Mutating a minibinder against a GNAT family acetyltransferase

The target is a GNAT family N-acetyltransferase from Bacteroidota, possibly one domain of a larger protein. Its binding site combines a helical stretch with neighbouring loops and is rich in charged side chains.

Target sequence: MYKTFETERLILKPTDLEDAEFILALLNTPKWLQFIGDRNVQNREDALHYIKTRILYQYERLGYGNYTVIRKEDGVKIGSCGLYDREGLEGIDIGFAFFPEYEGKGYGFEAASRILKAAIEDFSLKKIKAITNLENYASQKLLEKIGLVKVDKIKMHNDELFLFELSV

Starting minibinder, 82 residues: SAASLSAAERKALRDEIRAYLKAIEDLLTPGEKEDAREVLKDLKRFDENPNPSEKLVKHLKYFGEYVLFLYKRKMKEAAAAR

Structure prediction before any mutation:
Amino acid sequence: MYKTFETERLILKPTDLEDAEFILALLNTPKWLQFIGDRNVQNREDALHYIKTRILYQYERLGYGNYTVIRKEDGVKIGSCGLYDREGLEGIDIGFAFFPEYEGKGYGFEAASRILKAAIEDFSLKKIKAITNLENYASQKLLEKIGLVKVDKIKMHNDELFLFELSV
Amino acid sequence: SAASLSAAERKALRDEIRAYLKAIEDLLTPGEKEDAREVLKDLKRFDENPNPSEKLVKHLKYFGEYVLFLYKRKMKEAAAAR
Repeated sequence: MYKTFETERLILKPTDLEDAEFILALLNTPKWLQFIGDRNVQNREDALHYIKTRILYQYERLGYGNYTVIRKEDGVKIGSCGLYDREGLEGIDIGFAFFPEYEGKGYGFEAASRILKAAIEDFSLKKIKAITNLENYASQKLLEKIGLVKVDKIKMHNDELFLFELSV
Repeated sequence: SAASLSAAERKALRDEIRAYLKAIEDLLTPGEKEDAREVLKDLKRFDENPNPSEKLVKHLKYFGEYVLFLYKRKMKEAAAAR
């Protein structure tokens, strides 16, 4: 079984097949489509394939991956945060995405800070990267706030992105 | 179930996945192309692992299921657009 993490207000639970409807909804938010990209996940079956091939496989290989962010007070799934082994980027990157109604409340910082701590302490990572769109100012600010530093501008496939890093 | 596949069967499955992706590459959206690149990277990991665990073989089967599903959907969509 994979570790679950907690913060004051949040549970960070390993994403699994029970999260199919949540994944479907999150991947179709405006910010996901704008900054991460349309994965053509249009129904529950698509979401199950996404979880199996992108999330469960990484967990089997590495023991960490995407975490469903759950608000303790009401049990609502508010977003994702995690550690990823992406095609086109050497090493492990931290990422996050939240439903619009839960932005601006400190949840992103709270979740990302906890996952970054886990990366170092539980998973023994010595360098954590992040990539983000040049125009995703909120993501850039959050990355800086948790201690990553912008180190480069890179091109991945059809996107130009900022590269952020933290070395331990 | 996580039933075992022989090395030959695993190679045949990887070859089949690659063939399906090749057949639909011009029909993929930008996001689906990113997914396909991720699958191809993971298949390369299987190429380099001569003795994968049964748990990893289960995931190779998941890649096969996904790619066949995607292939069928793209063929159906292409037929409907005529």

The binder's second helix faces target R39, N40, R54, Y57, R61, D85, E87 and H157, while its third follows the target's helical surface from E45 to E60. Each variant is built from and compared with the template, the best design so far. Every structure and binding outcome here comes from computation, and nothing has been measured.

1. Predicted affinity for the E32R/K41Y variant drops sharply. In the template, binder E32 hydrogen-bonds to target N40, and binder K41 forms a salt bridge with target D85 while resting against E87. The variant cannot be placed reliably on the target. Reversing one charge and removing another may disrupt both contacts, but the effects cannot be separated.

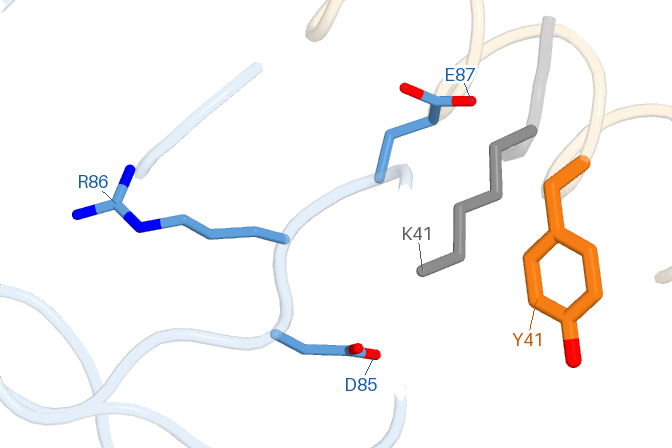
K41Y near target D85, R86 and E87, with the variant laid onto the earlier pose (old side chain gray, new orange, target residues blue). Throughout, dashed lines are the polar contacts of just the one model drawn; the text follows the consensus of the predictions, so the two can differ.

2. Variant E34Y is predicted to be affinity-enhancing. On the second helix, the glutamate forms a salt bridge with target R39, whereas the tyrosine lies against target R39, R54 and H157. Aromatic rings pair well with arginine and histidine, so the broader contact probably outweighs the lost charge pair. This variant becomes the template.

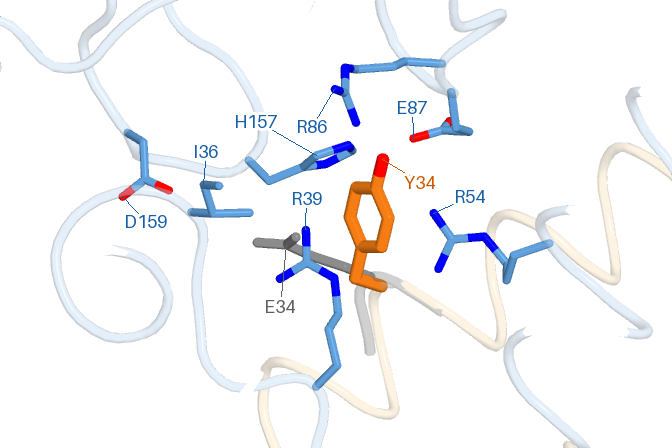
E34Y among target R39, R54, E87 and H157.

3. The binder with V39T and H59F is expected to outbind the template. Binder V39 has no consistent target contact, and threonine there only grazes target R54. On the third helix, F59 keeps the histidine's partners, target L56, Y57 and E60. A less polar ring may suit the leucine and tyrosine better, though neither mutation is tested alone. Both are carried forward.

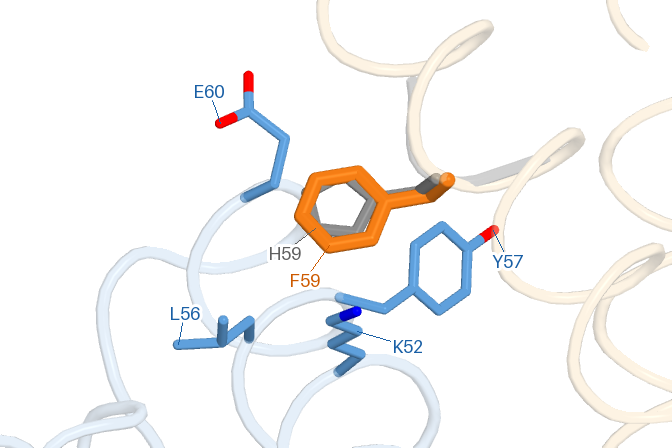
H59F beside target K52, L56, Y57 and E60.

4. Predicted affinity for the F69L variant stays about the same. The phenylalanine, late in the third helix, rests against target E45 and H49; leucine only brushes target D46 and H49, while binder F59 gains contact with target K52. An aromatic ring appears dispensable at position 69. With no clear gain, the template keeps F69.

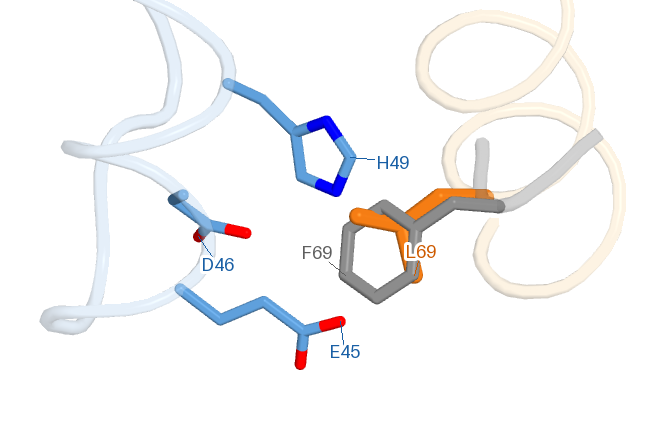
F69L beside target E45, D46 and H49.

5. Variant Y34F/D42W is computed to be strongly affinity-lowering. In the current template, binder Y34 contacts target R39, and binder D42 pairs with target R54 while touching Y57. The model finds no dependable arrangement for the variant. Tryptophan removes that charge pair and may crowd the interface, but loss of the tyrosine hydroxyl could also matter.

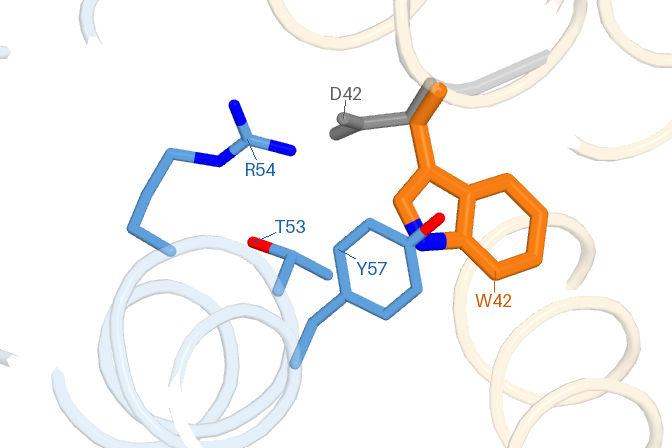
D42W near target T53, R54 and Y57, with the variant laid onto the earlier pose.

6. The binder with F46L and F59L is predicted to fall far short of the template. Both phenylalanines lie against target Y57, one from each helix. Binder L46 scarcely reaches it, and L59 keeps target Y57 and E60 but loses L56. The smaller side chains probably cover this hydrophobic patch less completely, so both rings stay.

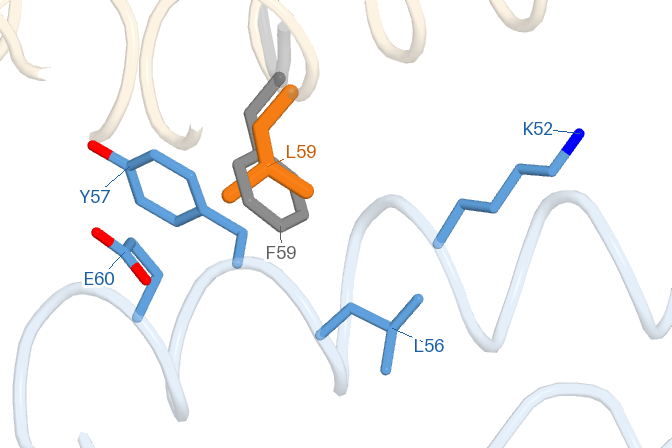
F59L beside target K52, L56, Y57 and E60.

7. Predicted affinity for the E32I/T39D variant falls steeply. Isoleucine cannot reproduce the side-chain hydrogen bond from binder E32 to target N40, and aspartate adds a charge where binder T39 just reaches target R54. The variant's placement is uncertain. Both variants that replace E32 have this problem, suggesting that it matters, although each carries a second mutation.

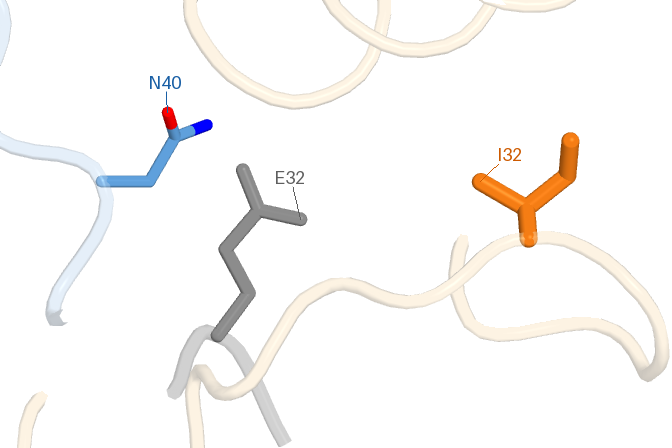
E32I near target N40, with the variant laid onto the earlier pose.

8. Variant R37S is predicted to weaken binding severely. Binder R37 reaches from the second helix to two target loops, forming a salt bridge with E87 and a hydrogen bond with H157 while lying against both. With serine, no reliable binding geometry emerges. This single mutation points to R37 as an anchor, probably because its length and charge let it engage both loops.

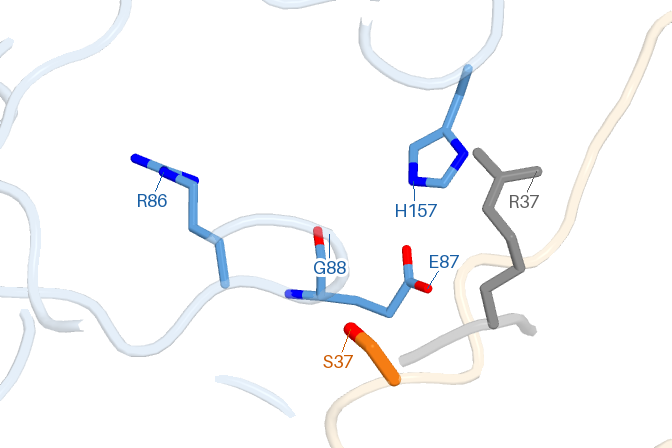
R37S near target R86, E87, G88 and H157, with the variant laid onto the earlier pose.

9. The binder with D42Q and F69K is expected to underperform the template by a wide margin. Binder Q42 stays against target Y57 but exchanges the R54 salt bridge for a hydrogen bond to the T53 backbone. K69 makes no lasting contact where phenylalanine meets target E45 and H49. Binder Y34 gains contacts, but binder E32, K41 and R73 lose their hydrogen bond or salt bridges to target N40, D85 and D46, respectively. These scattered losses suggest a loosened fit, for which either mutation could be responsible.

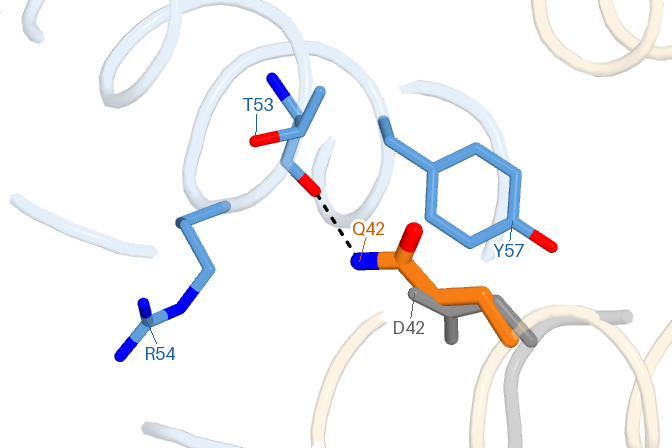
D42Q beside target T53, R54 and Y57.

10. Predicted affinity for the K55E/R73K variant goes down substantially. These positions sit toward opposite ends of the third helix. Binder E55 trades the lysine's contact with target E60 for a salt bridge with R61, and binder K73 preserves the arginine's salt bridge with target D46. The contacts do not explain the decline, and neither mutation is kept.

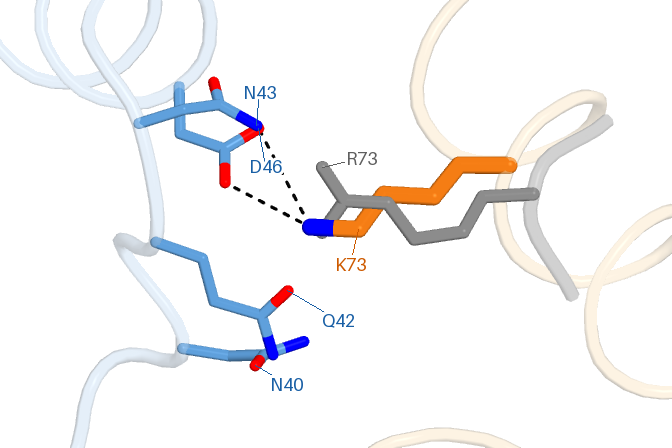
R73K near target N40, Q42, N43 and D46.

11. Variant E38Y/D42Q is modelled as affinity-enhancing. Both acids form salt bridges with target R54, and binder E38 also hydrogen-bonds to the target E87 backbone. In their place, Y38 lies against target R54, Y57 and E87, and Q42 hydrogen-bonds to target Y57. Binder D35 now pairs with R54, and binder Y34 takes up a hydrogen bond to the E87 backbone, while binder K41 loses contact with E87. The likely benefit is added aromatic contact while neighbours take over the polar duties. D42Q also occurs in variant 9, so its effect cannot be judged apart from its partner. Both mutations enter the template.

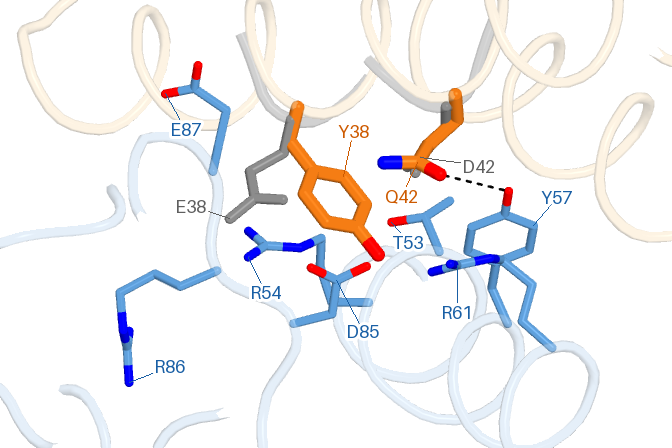
E38Y and D42Q among target R54, Y57, R61 and E87.

12. The binder with R45W and F59I is predicted to underperform the template. Tryptophan relieves the like-charge pairing of binder R45 with target R61 and keeps that contact, but gives up a salt bridge to target D85. I59 still touches target L56, Y57 and E60. Binder Q42 gains a hydrogen bond to R61, and binder L56 meets target Y57. These additions apparently fail to offset the missing salt bridge, the missing ring at 59, or both.

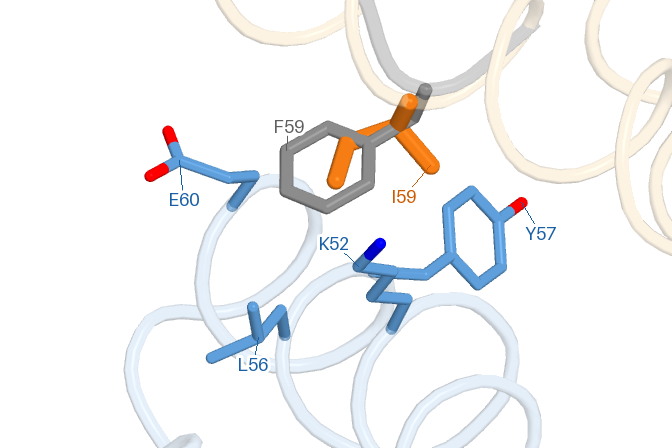
F59I beside target K52, L56, Y57 and E60.

13. Predicted affinity for the F69N variant goes down sharply. Asparagine holds no steady contact in place of the ring against target E45 and H49. Farther away, binder Y38 loses target Y57, although binder K41 and L56 pick up contacts. Since leucine is tolerated, while asparagine and the lysine-containing variant fare poorly, position 69 seems to need a sizeable nonpolar side chain.

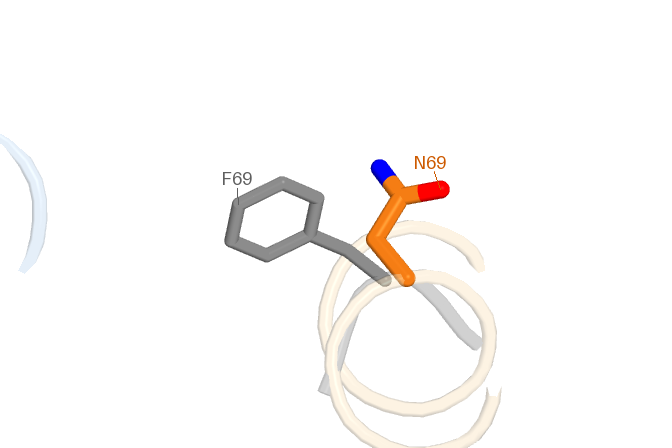
F69N, with the old binder laid onto the new pose and no target residue close enough to draw.

14. Variant R37Q/E65K is computed to be markedly affinity-lowering. Binder Q37 retains none of the arginine's contacts with target E87 and H157. On the third helix, E65 only skims target H49 and K52, whereas K65 forms a salt bridge with target D38 as the binder adopts a different pose. The result fits an anchoring role for R37, though the charge reversal may also drive the shift.

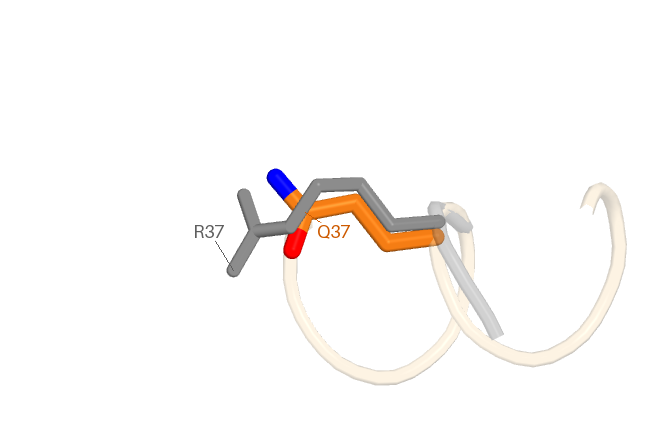
R37Q, with the old binder laid onto the new pose and no target residue close enough to draw.

15. The binder with Y34L and R73L is expected to bind far more weakly than the template. Binder Y34 contacts target R39, R54 and E87, including the backbone hydrogen bond; L34 meets only H157. Binder L73 cannot maintain the salt bridge to target D46. Binder R37 also loses its salt bridge with E87, and Y38 its contact there, although K41 regains one. Weakened attachment at both ends of the site is a plausible cause, and the template stands.

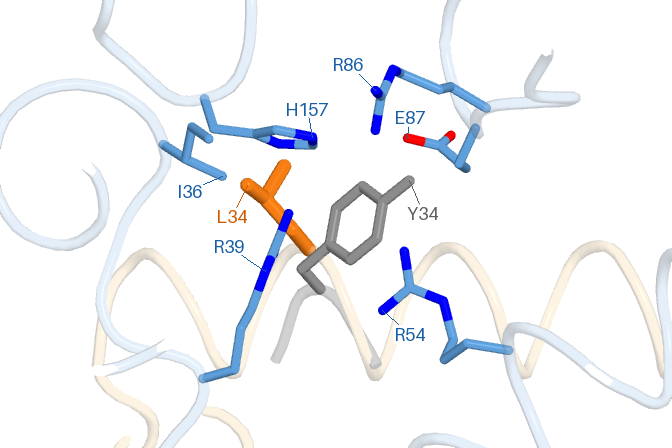
Y34L among target R39, R54, E87 and H157.

The best design overall is variant 11, carrying E34Y, E38Y, V39T, D42Q and H59F. It is predicted to bind far better than the starting design, with a confidently modelled interface.

Final sequence: SAASLSAAERKALRDEIRAYLKAIEDLLTPGEKYDARYTLKQLKRFDENPNPSEKLVKFLKYFGEYVLFLYKRKMKEAAAAR

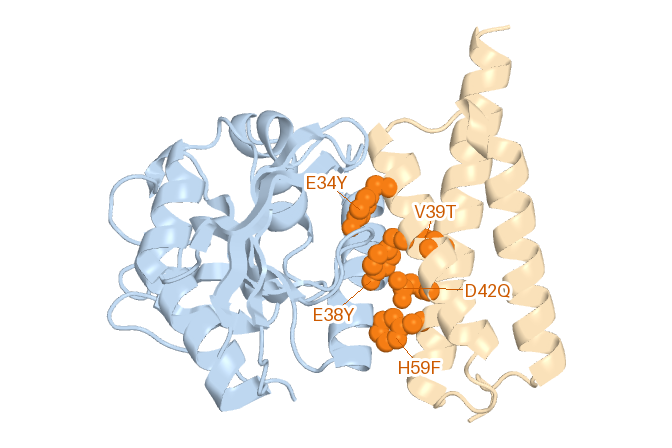
The final complex, with the target pale blue, the binder pale orange and side chains that differ from the start as orange spheres.

For this target, the predictions favor aromatic contact supported by well-placed charges. On the binder's second helix, they favor arginine at 37 to span target E87 and H157, tyrosine at 34 against target R39, R54 and E87, and the Y38/Q42 pair around target Y57. Binder D35 supplies the negative charge for target R39 and R54, while E32 and R45 provide polar links to target N40 and D85.

On the third helix, they favor phenylalanine at 59 against target L56 and Y57, and a large nonpolar side chain at 69 near target H49. Binder Y62, F63 and Y66 line the target helix, and binder R73 pairs with target D46, although their individual contributions are not isolated.

The clearest changes to avoid are serine at 37 and asparagine at 69. Paired mutations also caution against replacing E32, shrinking the rings at 34, 46 and 59, or putting tryptophan at 42. Even on this highly charged site, a new salt bridge does not guarantee better predicted binding, and an existing one can be worth trading for a well-seated tyrosine.